# Reshaping a minibinder for a Streptomyces peptidase inhibitor family I36 protein

The binder covers a patch of strands and neighbouring loops on a Streptomyces protein of peptidase inhibitor family I36. This surface mixes tyrosines and small nonpolar side chains with charged groups and exposed backbone. The binder, 81 residues long, meets it with its second and third helices and the loop between them.

Target sequence: MRIRTLASLAAIGTAVALTTPTPTLAAEAPRHCVVDLSQGPAAQPVCVTSFTAAIARATGGRVIDAPADPAKALKDRKLADRIYNSPGGAPPLAKADGPRPAAMAAADSGGVIVATFFEHWNYQGSSLTFTAPAKCKDDGGWDWGYSTLKYNDAVSSFFTAGNCHVELFEDTYFKGAHAYYENAVPRLTVMNDAASSIRLH

Starting binder: MREYTEEEREFIEKLFKVAKEKAEKFPPEEREDALKELRPFQKHRDKQGPGFFRLLAKTFGISEEELGIDDYEKFKKFFKQ

Here is the predicted structure of the unmutated complex.
């Protein structure tokens, strides 16, 4: 947490008290980031300023109007289905050899949303949305992984999609204590603020 | 999946029983969430990794005495890592 000190100079001849404000620990603004897991488990996140913008990026422009409050989006079944019921693992028609329009090429970068992780309980705070080229197979193995959740990626809740189930690991690179979760979790207890890497099954 | 001996399975089921008893004593606003989290963990007990049972015991405040000191010593490997 960074401390920002504001120094104030007193005006001469006024009753204004000479106070330096007690430094207040400034909370960082929520960040909303997207990780494209097709680039591997160490893919770098791309961060934007709102959940709405993160979902627009994650869906390749298919959904540009998600509510800014993620809890509102996730509790409305129709909105959640629009955001998280991405088309199956088939790639965009890009494997046809024809060129695509530049706008559609930018929109096709999103892939399938497989999970969104949140800093606080009940889908609040900073978010990290994962996309992948295909849904999870859910066949006893794992499909995707993210090797390093950084300190500012603390996880207290998550939502899953794309037929994926989340496994949280205490340490980076899929090490340490770990827990498998069948469903979305609005309030982590066992692994609350403990996850440093994940697998998606 | 992890393969457990019959004795290990019985101990794991005891651990979940104690965790549920502890969760029933949580404040009302936490109780339902704790029980909802435990149910899938128990269903998928074979998928939980090393150290999971340590974290489970810590989260629910489960003591060695509540598990039985003999059982705790016998299965203490579940609480490492």
């Amino acid at each position: 947490m960074r401390i920002r000190t504001l120094a104030s100079l007193a005006a001469i001849g006024t009753a204004v008290a000479l106070t330096t404000p007690t430094p207040t620990l400034a909370a960082e603004a929520p960040r909303h980031c997207v990780v494209d897991l097709s680039q591997g488990p160490a893919a770098q996140p791309v961060c934007v300023t709102s959940f709405t913008a993160a979902i627009a990026r994650a869906t390749g422009g298919r959904v540009i109007d998600a509510p800014a409050d993620p809890a509102k989006a996730l509790k409305d079944r129709k909105l959640a289905d629009r955001i998280y019921n991405s088309p199956g693992g088939a790639p965009p028609l890009a494997k046809a050899d024809g060129p695509r329009p530049a706008a559609m090429a930018a929109a096709d970068s999103g892939g399938v949303i497989v999970a969104t992780f949140f800093e606080h309980w009940n889908y609040q705070g900073s978010s990290l949305t994962f996309t992948a080229p295909a849904k999870c197979k859910d066949d006893g193995g794992w499909d995707w992984g993210y090797s390093t959740l950084k300190y500012n990626d603390a996880v207290s809740s998550f939502f899953t999609a794309g037929n994926c189930h989340v496994e949280l690991f205490e340490d980076t690179y899929f090490k340490g204590a770990h827990a498998y979760y069948e469903n979305a979790v609005p309030r982590l207890t066992v692994m609350n603020d403990a996850a440093s890497s994940i697998r998606l099954h | 999946m992890r393969e457990y001996t019959e004795e290990e399975r019985e101990f794991i089921e005891k651990l979940f029983k104690v965790a549920k008893e502890k969760a029933e004593k949580f404040p009302p606003e936490e109780r339902e969430d704790a029980l909802k989290e435990l149910r899938p963990f128990q269903k998928h007990r074979d998928k939980q990794g090393p150290g999971f049972f340590r974290l489970l015991a810590k989260t629910f405040g489960i003591s060695e005495e509540e598990l039985g000191i003999d059982d705790y010593e016998k299965f203490k490997k579940f609480f490492k890592q």

Every structure and every effect on binding described here is computed rather than measured. Each round tests substitutions in the binder against the parent sequence, the best design so far.

## Helix 3 and the target's strands

Round 1 makes L55F, and the model finds the design more likely to bind. In helix 3, Leu55 rests against target Ala177, whereas Phe55 also reaches the target's Glu170, Met191 and Ala194. The new side chain may fit this patch better than leucine does. Phe55 joins the parent sequence.

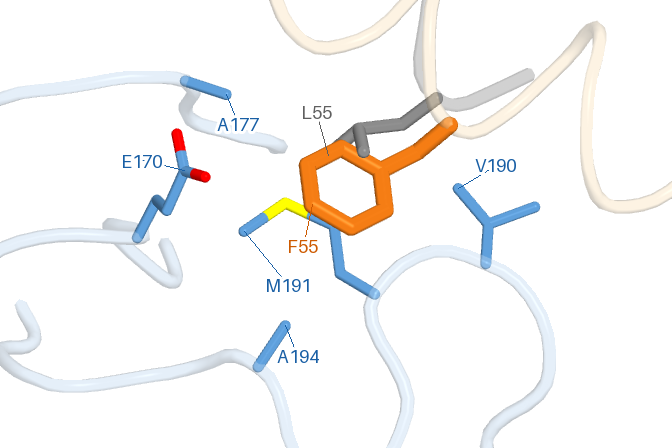
L55F, with the old side chain in gray, the new one in orange, and target Glu170, Ala177, Val190, Met191 and Ala194 in blue. Dashes in these pictures mark polar contacts in a single prediction; the text follows the consensus of the predictions, so the two can differ.

Round 2 pairs P40N with G49S, and predicted binding becomes more likely. In helix 2, Pro40 only grazes target Glu182, while Asn40 hydrogen-bonds to the target backbone at Tyr180 and Glu182. In the loop, Ser49 keeps glycine's backbone pairing with target His178 and adds a hydrogen bond to that residue's backbone. Short polar side chains suit exposed backbone, although either substitution could account for the gain. Both are carried forward.

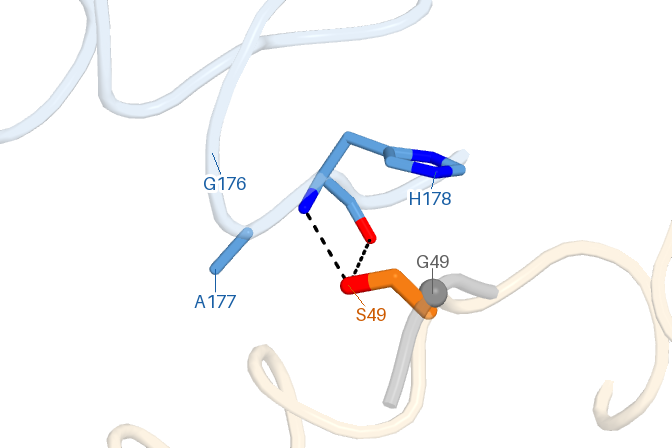
G49S beside target Gly176, Ala177 and His178.

With E29R, K47L and F52W, round 3 is far less likely to bind, by the model. Arg29 loses glutamate's faint contact with target Arg187, and Leu47 lies against target Tyr180 as lysine does. Trp52 keeps phenylalanine's target neighbours, Ala179, Val190 and Met191, and adds His178. Its larger ring may fit awkwardly, but the contacts do not explain so large a drop.

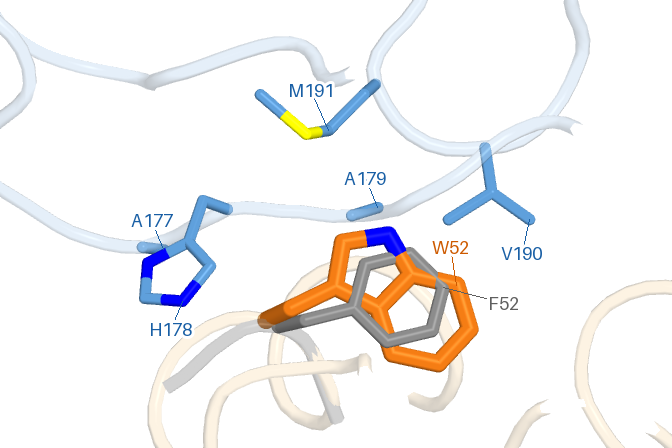
F52W among target His178, Ala179, Val190 and Met191.

Round 4 combines E29Q, G51Y and R54V, which the model rates far less likely to bind. Gln29 has no lasting target contact, and Tyr51 leans on target Ala177, which glycine hardly reaches. Val54, short and uncharged, cannot keep arginine's salt bridge to target Glu170. That loss is a plausible cause, though it is not tested alone.

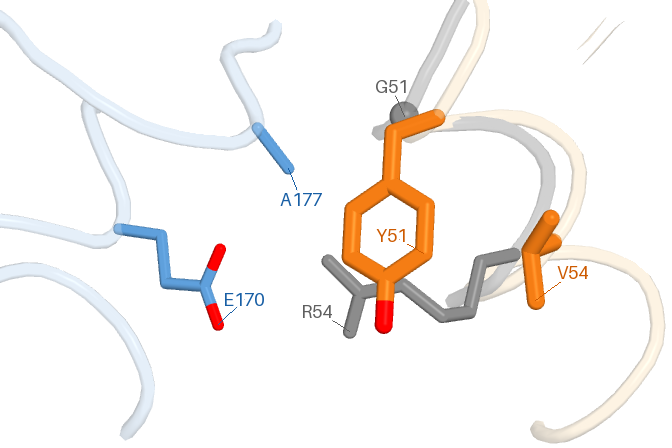
G51Y and R54V with target Glu170 and Ala177.

## Helices 2 and 3 against the target's loops

E29A, E37H and F41I arrive together in round 5, making modelled binding far less likely. Ala29 stays at the margin. Glu37 hydrogen-bonds to both the side chain and backbone of target Thr189; His37 bonds to target Tyr181 and Thr189 but gives up the backbone link. Ile41 keeps phenylalanine's contact with target Tyr181 and loses Val190. Either loss could matter, even though histidine touches more of the surface.

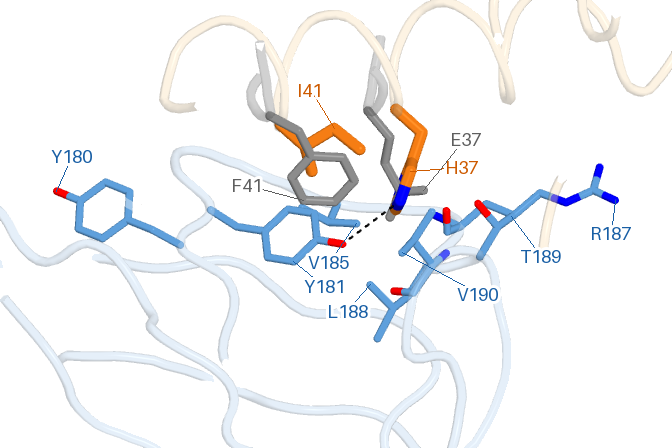
E37H and F41I near target Tyr181, Leu188, Thr189 and Val190.

Round 6 tests D33P alone, and the result is less likely to bind in the model. Asp33 lies against target Arg187, while Pro33 makes no steady target contact here. Losing that interaction may be the cost, and proline can also disturb a helix.

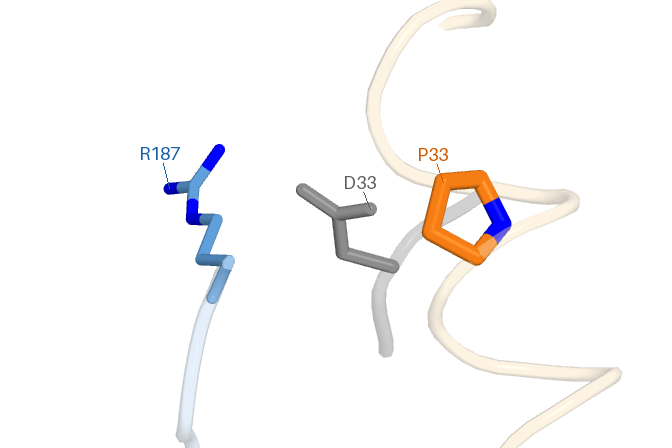
D33P and target Arg187.

F55I, in round 7, leaves the predicted chance of binding about the same. Ile55 exchanges the ring's contacts with target Glu170, Ala177 and Ala194 for target Val190, and binder Glu30 loses its salt bridge to target Arg187. An aromatic ring thus seems unnecessary, perhaps because a differently shaped nonpolar side chain finds its own fit. The parent sequence keeps Phe55.

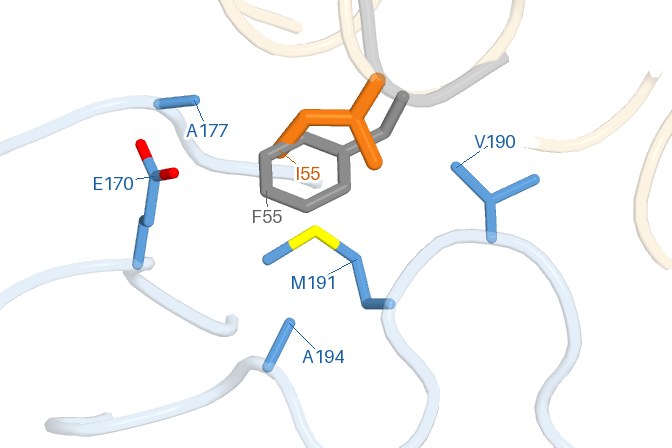
F55I with target Glu170, Ala177, Val190 and Ala194.

Round 8 introduces G51S, and the model sees binding as about equally likely. Serine sits closer against target Ala177 than glycine does, while binder Gln48 no longer rests on target Tyr180. With no net benefit, Gly51 stays.

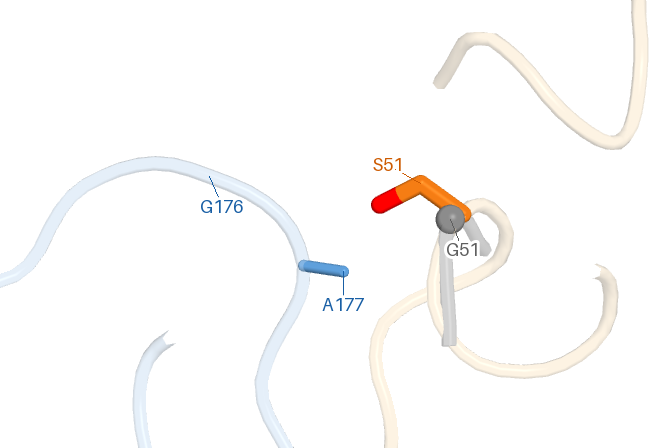
G51S next to target Gly176 and Ala177.

In round 9, E29Q and E30D give a design computed to be less likely to bind. Gln29, like glutamate, only brushes target Arg187. Asp30 preserves the salt bridge to that arginine but no longer lies along it, and binder Asn40 loses its hydrogen bonds to the target backbone. Side-chain length may therefore matter as well as charge, though the two substitutions are not separated.

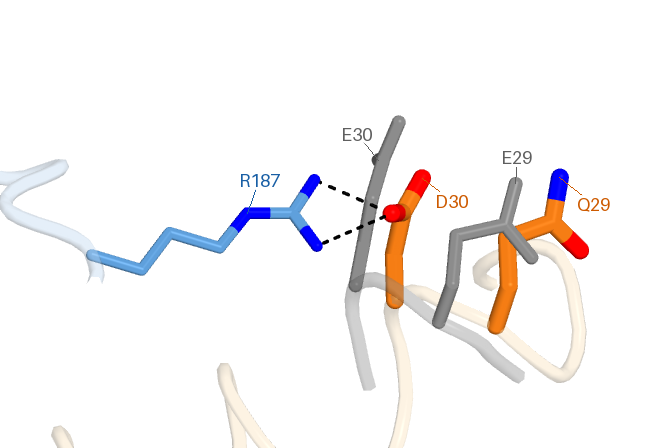
E30D and E29Q around target Arg187.

## The connecting loop and its flanking helices

Round 10 brings D33Q, H44F and S49G; by the model, binding is far less likely. Gln33 still meets target Arg187. Phe44 covers target Tyr180 and Glu182 as histidine does, but cannot hydrogen-bond to the glutamate. Gly49 retains only the backbone pairing with target His178. The loop's lost hydrogen bonds are a reasonable explanation, without singling out either position.

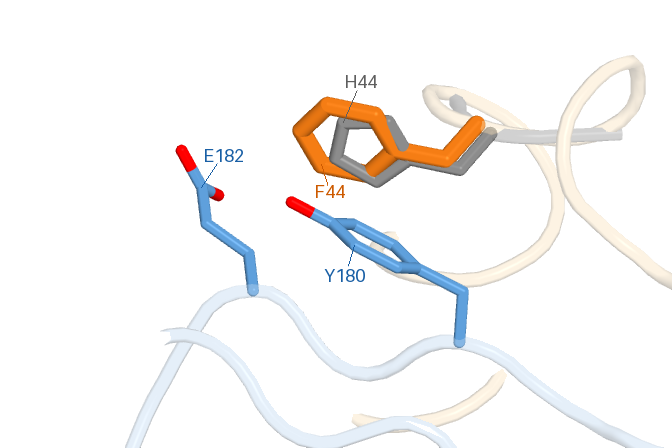
H44F against target Tyr180 and Glu182.

After E29V in round 11, the design is predicted to be about as likely to bind as the parent sequence. Valine and glutamate both merely skim target Arg187, suggesting that this charge contributes little. Glu29 is retained.

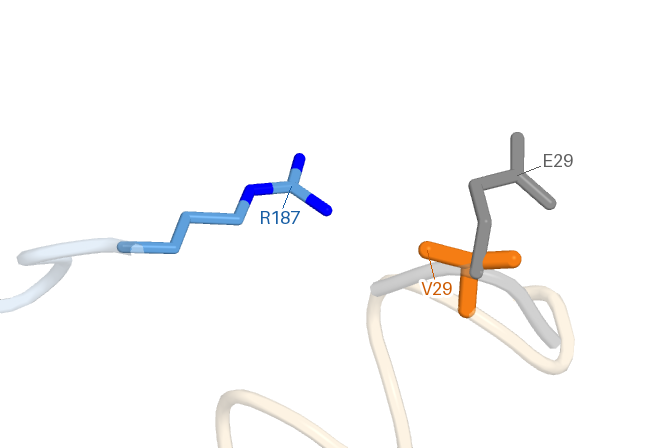
E29V near target Arg187.

Round 12 combines D33P, K47R and F52L, and the model judges the design more likely to bind. This time Pro33 keeps contact with target Arg187. Arg47 takes lysine's place against target Tyr180, where its flat, charged end could suit the ring. The smaller Leu52 holds target Ala179 and Met191 but releases Val190, which binder Glu37 now meets, and binder Phe41 gains target Ala179.

All three enter the parent sequence. Since D33P alone is unfavourable, its companions presumably outweigh or remove its cost, but neither can be credited individually.

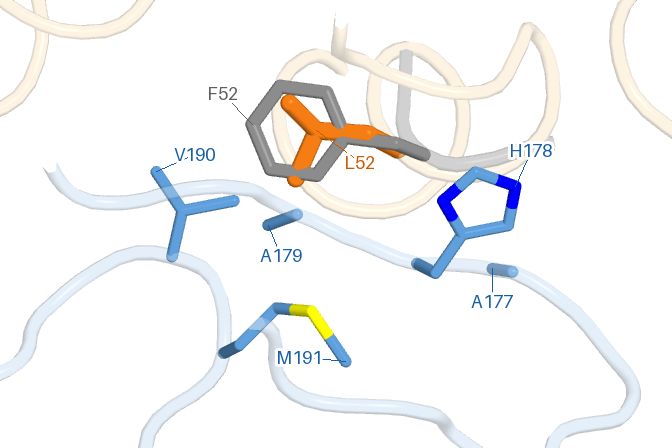
F52L among target Ala179, Val190 and Met191.

## The middle of helix 2 and the loop

Round 13 makes E37R, leaving the design less likely to bind according to the model. Glu37 hydrogen-bonds to target Tyr181 and Thr189 and to the target backbone at Thr189 and Val190. Arg37 simply rests against target Tyr181 and Val185. The site probably prefers a hydrogen-bond acceptor such as a carboxylate, a role arginine's side chain cannot fill.

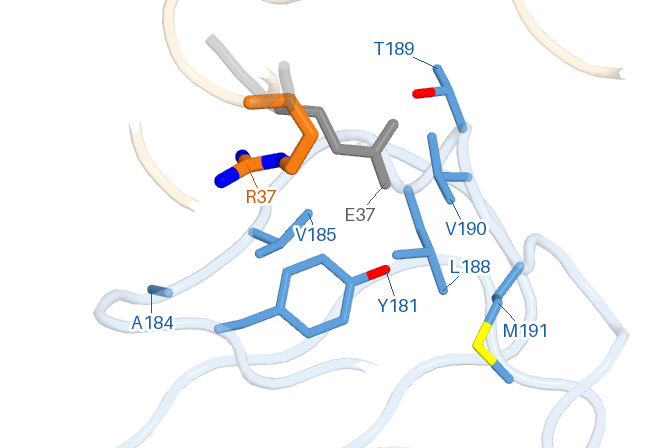
E37R with target Tyr181, Val185, Thr189 and Val190.

With E37F and R47E in round 14, computed binding is far less likely. The model cannot place this binder reliably, so its contacts are unknown. Phenylalanine's side chain cannot form the hydrogen bonds of Glu37, and Glu47 reverses the charge beside target Tyr180; either could contribute.

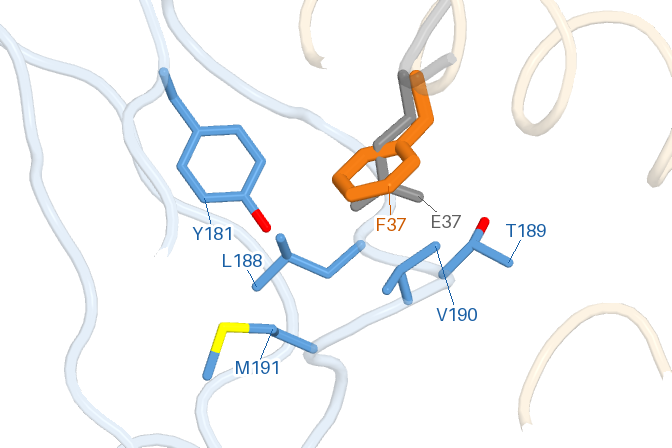
E37F laid onto the parent's pose, near target Tyr181, Thr189 and Val190.

Round 15 tries E37M, R47H and S49E, a set the model finds far less likely to bind. No dependable arrangement emerges, so only the parent's contacts offer clues. Met37 lacks the carboxylate, His47 is shorter than arginine and mostly neutral, and Glu49 may be too large for serine's place beside target His178.

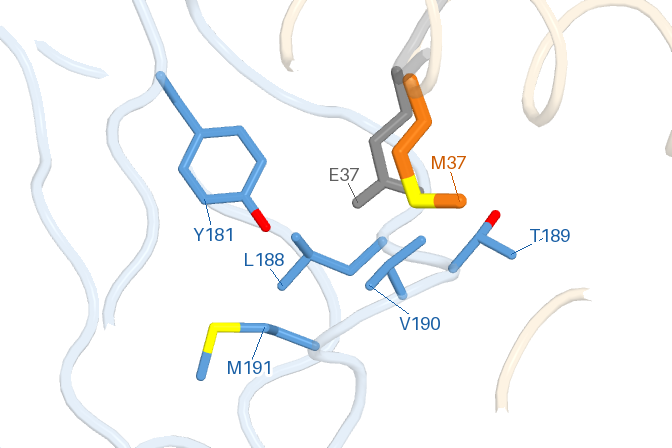
E37M laid onto the parent's pose, near target Tyr181, Thr189 and Val190.

## What the target surface asks of a binder

The best design comes from round 12 and carries D33P, P40N, K47R, G49S, F52L and L55F. By the model, it is far more likely to bind than the starting design, and its interface is predicted with confidence.

Final binder: MREYTEEEREFIEKLFKVAKEKAEKFPPEEREPALKELRNFQKHRDRQSPGLFRFLAKTFGISEEELGIDDYEKFKKFFKQ

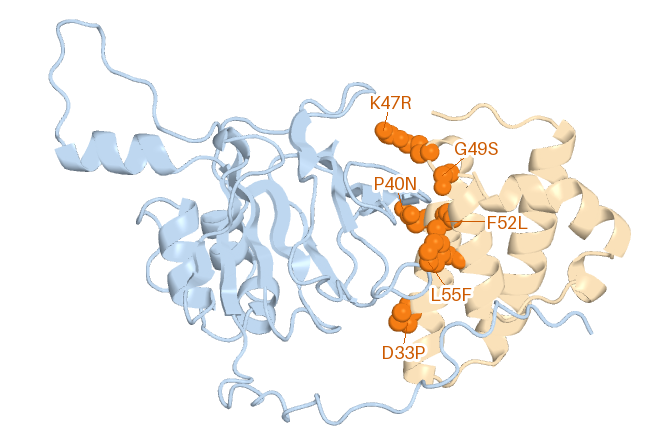
The final complex, with the target pale blue, the binder pale orange, and side chains that differ from the start as orange spheres.

The predictions favor polar binder side chains that hydrogen-bond to the target's backbone: Glu37 at Thr189 and Val190, Asn40 and Gln48 at Tyr180, and Ser49 at His178. Beside them, the binder's nonpolar Phe41, Leu52 and Phe55 cover target Tyr181, Ala177, Ala179, Val190 and Met191, with isoleucine doing about as well at position 55.

The favored design also pairs binder Glu30 with target Arg187, Lys43 and His44 with target Glu182, Arg47 with target Tyr180, and Arg54 with target Glu170, although none of these is tested alone. Binder position 29 tolerates valine, and position 51 tolerates serine.

The predictions argue most consistently against replacing Glu37. They also disfavor proline at position 33 on its own, and combinations that shorten Glu30, enlarge residue 52, remove Arg54 or strip hydrogen bonds from the binder's loop.